The target is a DOMON-like domain-containing protein from Sphingobium.

Target sequence (residues named without a prefix): MDNIASLVCHPDTPTDTVTGIVVSGTRATGGFITVRYHVKGTIGHIALPAEMEPGRADGLWQTTCFELFTRDVGDIAYREYNFSPSRLWAAYGFADYRKGMHPIDIWAPRIEALHKSDELVVDVTFVSPRLGPQMIGACAVIEEKDGHKSFWALTHPPGKPDFHHPSCLAYELPASDGPATADANS

Starting antibody Fv (heavy chain H: and light chain L:, each numbered sequentially): VH: EVQLVESGGGVVQPGGSLRLSCVASGFTLSDNVINWVRQAPGKGLEWVAFVKFLFDRKYYAESVRGRFTISRDDSKNTVFLQMDSLRPEDTAIYYCAKEIDPDEQQYHYDILEHWGQGTLVTVSS VL: QSALTQPASVSGSPGQSITISCTGTTSDIGSNSYVSWYQQHPGKAPKAIIFDNSNRPSGISNRFSGSKFGNTASLTISGLQAEDEADYYCAAFTNSREYLFGGGTKVTVL

Predicted starting complex, target first:
Amino acid sequence: MDNIASLVCHPDTPTDTVTGIVVSGTRATGGFITVRYHVKGTIGHIALPAEMEPGRADGLWQTTCFELFTRDVGDIAYREYNFSPSRLWAAYGFADYRKGMHPIDIWAPRIEALHKSDELVVDVTFVSPRLGPQMIGACAVIEEKDGHKSFWALTHPPGKPDFHHPSCLAYELPASDGPATADANS
Amino acid sequence: EVQLVESGGGVVQPGGSLRLSCVASGFTLSDNVINWVRQAPGKGLEWVAFVKFLFDRKYYAESVRGRFTISRDDSKNTVFLQMDSLRPEDTAIYYCAKEIDPDEQQYHYDILEHWGQGTLVTVSS
Amino acid sequence: QSALTQPASVSGSPGQSITISCTGTTSDIGSNSYVSWYQQHPGKAPKAIIFDNSNRPSGISNRFSGSKFGNTASLTISGLQAEDEADYYCAAFTNSREYLFGGGTKVTVL
């Protein structure tokens, strides 16, 4: 376990259902990234999307969804990855803050979600198209069965929840030393 | 109601200058993206420049880079286009246009949602 | 420097379907770019009718549909009506931070 951080619930979306989210992850050779989202709380109150065949889908953030933002250190352009407990996923590139959005091709991430009454663990393994040092934003949207949503991130800018804000990419991940396992089209 | 009103067009000789204004109402400029788009008589649309107000990033088409400058006055909710070293090929109706604000349904900018009526710039001797 | 290529004109009779193409280079609107479409009636400012290749803004008739395959986006107008007579422009924002329009297509309803 090389890297561990607690996510912060946005103050505008308080919840008693989720008491904490801890994110841990590693970067292996060849650009492999493994990330674990560990949610503690009353899991039976969370709207968990039904398990699906793995595949790309848009709009995953509209319900419970785990997210990763990556930016090459010193760059303006960035990427967003969405990981659903259903095994659906998405990957997008942006040329600037919320500008120039486009889907990017990656090999399908492996997503595994396991839950009990008091915890949900989501494990994701995927290959990043970038091997250099990265700024990382780890985020989660948690929808509850009553329709309430809470927004969790490493940090939050002032105002409404905004995972795309550059200040949310608060964790520096060192460069990967190995060759890329896949050349994802970005 | 979102509205954009351009003004400041007119007739000018080559090498001259004009300053266009785009007065916005129904929204504040903060967190918005405003474009200038021009249309020569009988021709198609050509993007000129935009400003993304968050982080104050300005982008220009190659044909105008170094000659045109976007600026703003937040107290008047107004975007400006300063046009210097004007050429006959700059003759056009100039529109300002607001991009859609991102939300849960529209995730990103990049769509020109609201347009002004345009102001005519004629560059001729 | 590059522009998106559209046919200069397309015509159809009332009730027909017509399709307008929009083609760019791979660096302009390759498989990754989202394309939008704008309708402009004479003397009016343009109006967005399609975004993200195939989505319609609120208030836009479902007679308008969009698709994209490779470097070519397409706008289809089904059930052609007199009010559809206008100029139509495709557009895309590129990774070089340029906003490109197509040359425009005049649609004539016969």

All structures and binding effects here are computed predictions, not laboratory measurements.

Does H:Y109L reduce the binder's affinity for the target?

Prediction: Yes, it reduces it. In CDR-H3, H:Y109 rests against Y97, R98 and K99 and shares a backbone hydrogen bond with R98. Leucine touches only M101. Nearby, H:E104 loses its bonds to W61 and K149, and H:Y107 its bond to R98, so the ring may help position the whole loop. The starting design remains the current lead.

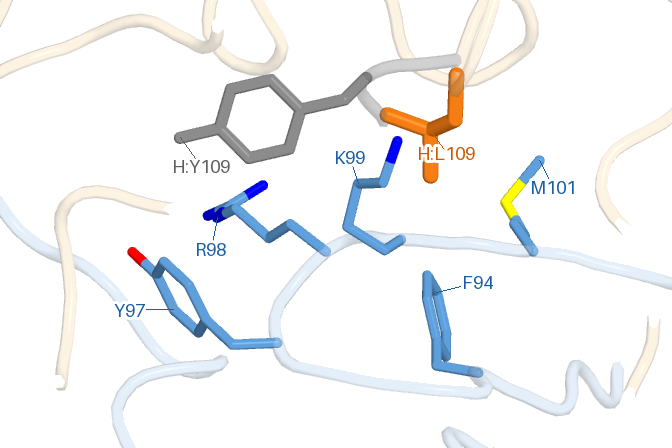
H:Y109L near Y97, R98, K99 and M101, with the old side chain gray, the new one orange and target residues blue. Only one of the repeated predictions is pictured each time, with dashes for its possible hydrogen bonds; the text goes by what most predictions agree on, which may be fewer bonds.

Had the binder carried H:Y109Q, would it hold the target more firmly?

Prediction: No, far less firmly. Glutamine finds no lasting contact, and the same neighboring bonds disappear. Neither a smaller hydrophobic side chain nor a polar one replaces tyrosine, which suggests that its broad aromatic surface matters.

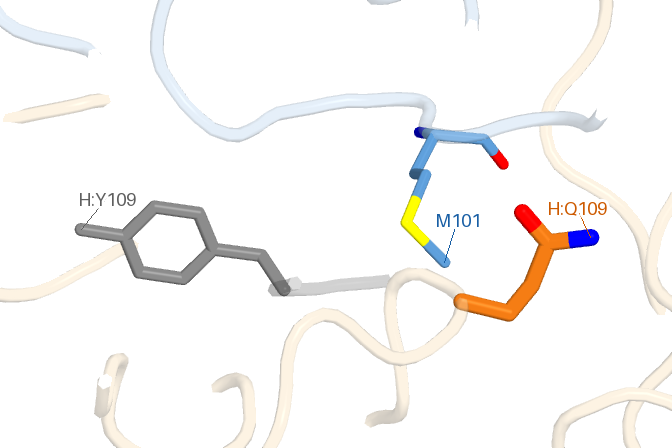
H:Y109Q near M101, with the old binder overlaid on the new pose.

Is H:F55Q + H:E99H expected to enhance or reduce affinity?

Prediction: It is expected to reduce it greatly. In the current lead, H:F55 of CDR-H2 lies against the rings of Y97 and P166, while H:E99 of CDR-H3 forms a salt bridge with K99. The swaps remove a hydrophobic ring and a negative charge together. This design cannot be placed reliably on the target, and neither swap can be blamed alone.

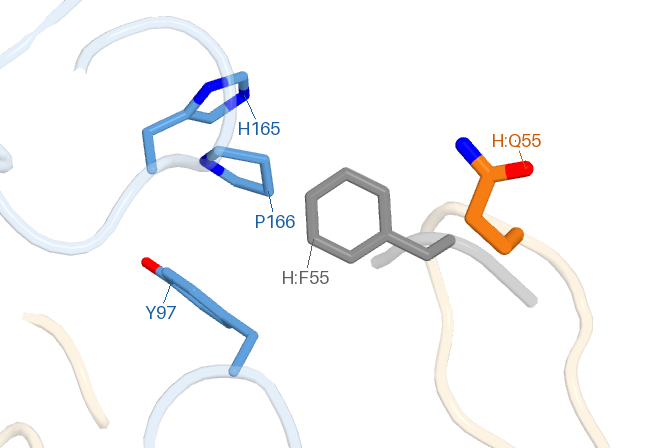
H:F55Q near Y97, H165 and P166, with the variant overlaid on the earlier design's pose.

How would binding shift if the binder took on L:Y34H?

Prediction: It would likely weaken. L:Y34, in CDR-L1, sits against M101, H102 and P103. Histidine keeps those contacts and adds a hydrogen bond to the M101 backbone, so the local picture does not explain the loss. The cost may lie in CDR-H3, where bonds to W61, K149 and R98 vanish.

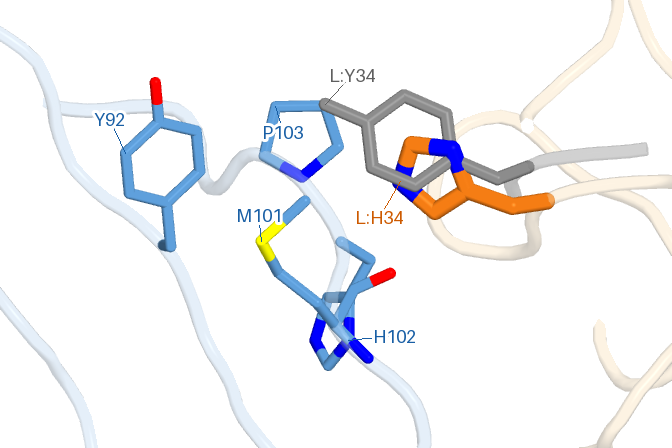
L:Y34H beside M101, H102 and P103.

Gain, loss or no change from H:F55M + L:Y34Q?

Prediction: A large loss. Methionine preserves the phenylalanine's contacts with Y97 and P166. Glutamine hydrogen-bonds to the M101 backbone but gives up the tyrosine's packing along M101, H102 and P103. The binder also shifts, and H:Y109 parts from Y97. Losing both aromatic rings plausibly loosens the fit, though each swap's share is unknown.

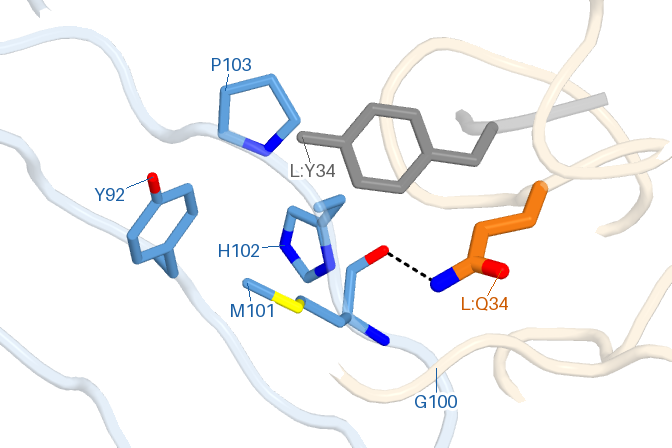
L:Y34Q beside G100, M101, H102 and P103.

Does H:H108N + L:Y34S reduce affinity?

Prediction: Yes, sharply. H:H108 of CDR-H3 and L:Y34 both touch M101 in the current lead, and smaller polar side chains would probably cover that hydrophobic residue less well. No dependable binding arrangement emerges, so the new contacts are unknown.

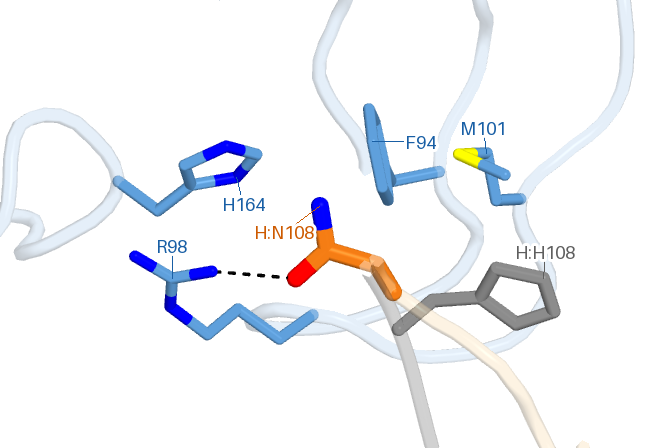
H:H108N near F94, R98, M101 and H164.

With H:D110I + L:F93Q, would the binder grip the target more firmly?

Prediction: No, much less firmly. H:D110 of CDR-H3 pairs with the charge of K99 and hydrogen-bonds to the G100 backbone, while L:F93 of CDR-L3 presses against both residues. Neither replacement stays in contact, and the binder adopts a different pose. Together, the acid and the ring appear to suit lysine's charged tip and hydrocarbon stem.

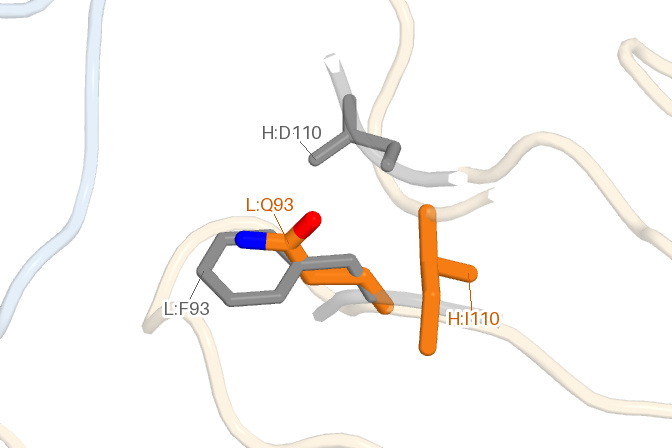
H:D110I + L:F93Q, with the old binder overlaid on the new pose and no target residue near enough to draw.

Is H:R57Y expected to be affinity-enhancing or affinity-reducing?

Prediction: It is expected to be reducing. At this CDR-H2 position, both side chains lean on I76 and D96, but only arginine forms a salt bridge with D96. With the packing preserved, the missing positive charge is the likely cause.

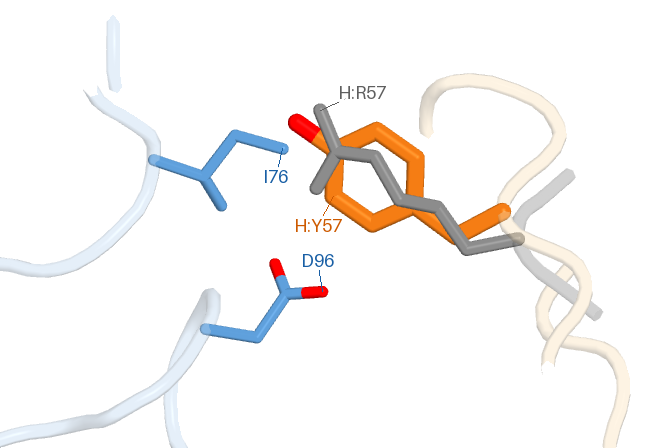
H:R57Y beside I76 and D96.

How would binding respond to H:Y107R?

Prediction: It would probably strengthen. H:Y107, in CDR-H3, nestles against W61, F94 and M101. Arginine keeps the W61 contact and the backbone hydrogen bond to R98, and trades the rest for a salt bridge with E80 and a hydrogen bond to H164. Its long, positively charged side chain seems suited to a site with an acid close to an aromatic surface. Elsewhere, H:F55 reaches H165 and L:R97 reaches I76. This design becomes the current lead.

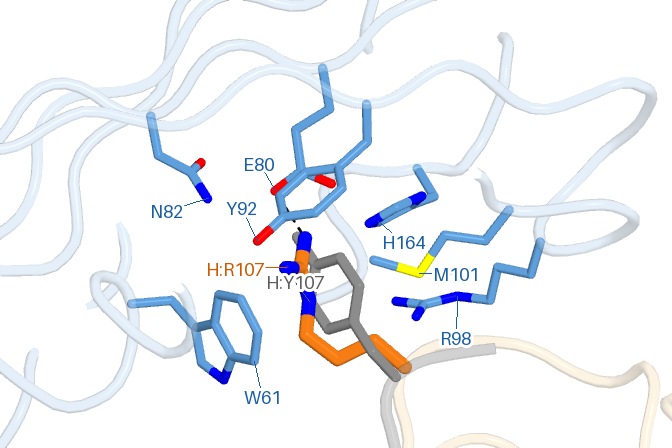
H:Y107R among W61, E80, R98, M101 and H164.

Gain, loss or no change from H:E99Q?

Prediction: A large loss. Glutamine is nearly the same size and shape as glutamate but lacks the charge needed for the salt bridge with K99. The design has no trustworthy pose to inspect, yet so large an effect from so small a swap suggests that this charge pair anchors the interface.

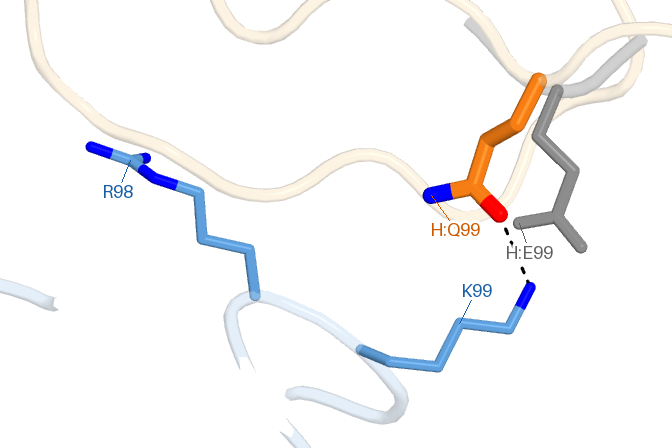
H:E99Q near R98 and K99.

Does H:P102W + L:N95L lower the binder's affinity?

Prediction: No, it raises it. In CDR-H3, H:P102 touches only R98. Tryptophan extends that contact to K160 and D162, and its backbone hydrogen-bonds to K160. In CDR-L3, leucine meets H102, whereas asparagine has no regular partner.

The neighbors adjust too: H:E104 gains a salt bridge with R98 but loses its bond to W61, and H:R107 loses its hydrogen bonds to R98 and H164. The added contacts probably outweigh these losses, though neither swap is tested alone. Both join H:Y107R in the current lead.

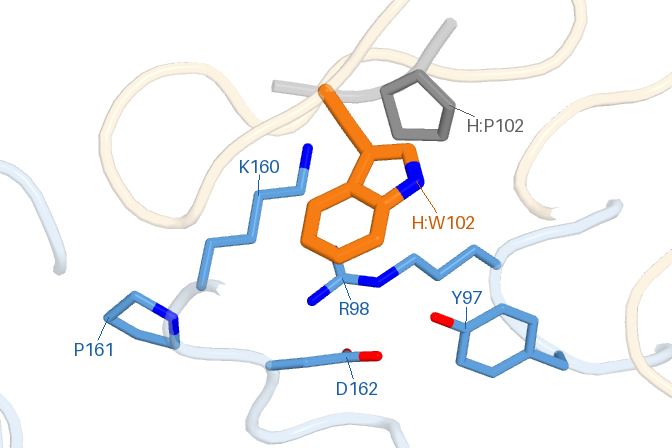
H:P102W beside R98, K160, P161 and D162.

Had the current lead taken on H:K52G + H:R107Y, would it hold on more firmly?

Prediction: No, less firmly. H:K52 of CDR-H2 forms a salt bridge with D96 and lies against Y97 and K99, all of which glycine forfeits. H:R107 pairs with both E67 and E80 in the current lead. The restored tyrosine hydrogen-bonds to W61 and touches Y92 and M101, but cannot replace those charge pairs. The result agrees with the earlier preference for arginine, leaving the separate cost of H:K52G unknown.

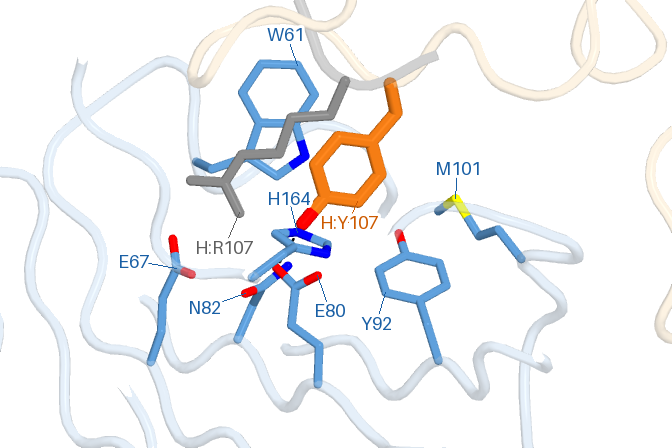
H:R107Y among W61, E67, E80, Y92 and M101.

Is L:N32G expected to enhance or reduce affinity?

Prediction: Neither, as it stays about the same. Asparagine and glycine alike only graze H102 and P103, so this CDR-L1 side chain probably contributes little. The swap is not carried forward.

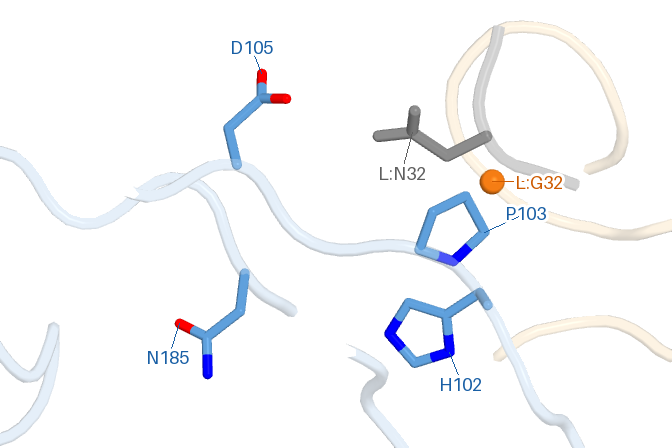
L:N32G near H102 and P103.

How would binding shift with H:H108N on its own?

Prediction: It would likely weaken a great deal. H:H108 has no persistent target contact in the current lead, whereas asparagine touches F94 and hydrogen-bonds to R98. H:Q106 gains contacts as well. However, H:W102 loses its bond to K160, and H:E104 loses both its salt bridge with R98 and its contact with F151. Histidine may support a favorable CDR-H3 shape, though the contacts alone do not explain the size of the drop. The current lead stands.

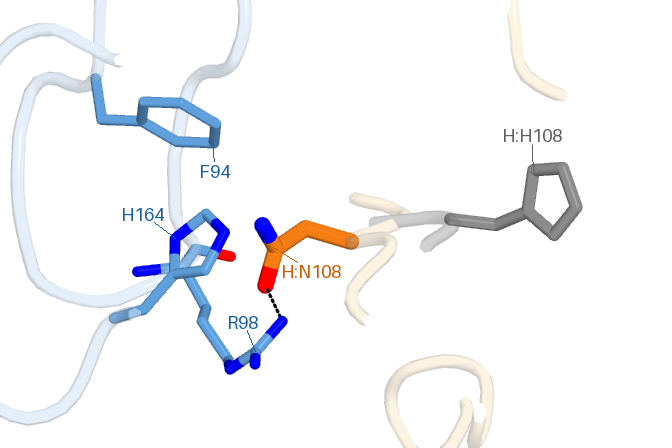
H:H108N beside F94, R98 and H164.

The best design overall carries H:P102W + H:Y107R + L:N95L and is predicted to bind far better than the starting antibody.

Final sequence: VH: EVQLVESGGGVVQPGGSLRLSCVASGFTLSDNVINWVRQAPGKGLEWVAFVKFLFDRKYYAESVRGRFTISRDDSKNTVFLQMDSLRPEDTAIYYCAKEIDWDEQQRHYDILEHWGQGTLVTVSS VL: QSALTQPASVSGSPGQSITISCTGTTSDIGSNSYVSWYQQHPGKAPKAIIFDNSNRPSGISNRFSGSKFGNTASLTISGLQAEDEADYYCAAFTLSREYLFGGGTKVTVL

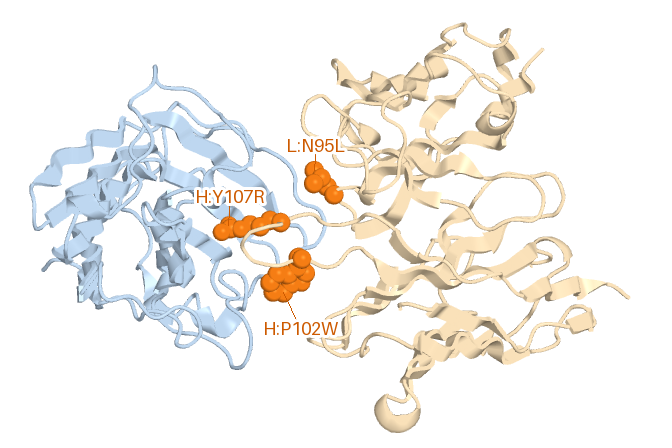
The whole final complex, with the target pale blue, the binder pale orange and the side chains that differ from the start as orange spheres.

Against this target, the predictions favor a binder that surrounds the loop from D96 to P103 with complementary charges and aromatic rings. K99 calls for an acid at H:E99, and apparently also for the acid and ring of H:D110 and L:F93, which are tested only together. D96 favors a positive charge at H:R57, with H:K52 as a further partner. Tyrosine beats the alternatives tried at H:Y109 and L:Y34, while the case for a ring at H:F55 rests on paired swaps.

Beyond that loop, the predictions favor arginine at H:R107, reaching E67 and E80, and the combination of bulky hydrophobic side chains at H:W102 and L:L95, which extends the contact to K160 and D162 and adds cover for H102. They disfavor removing the charge from these salt bridges, exchanging the key tyrosines for smaller side chains, and replacing H:H108 with asparagine. A new hydrogen bond is not enough to recommend a swap, especially when established CDR-H3 contacts disappear along the way.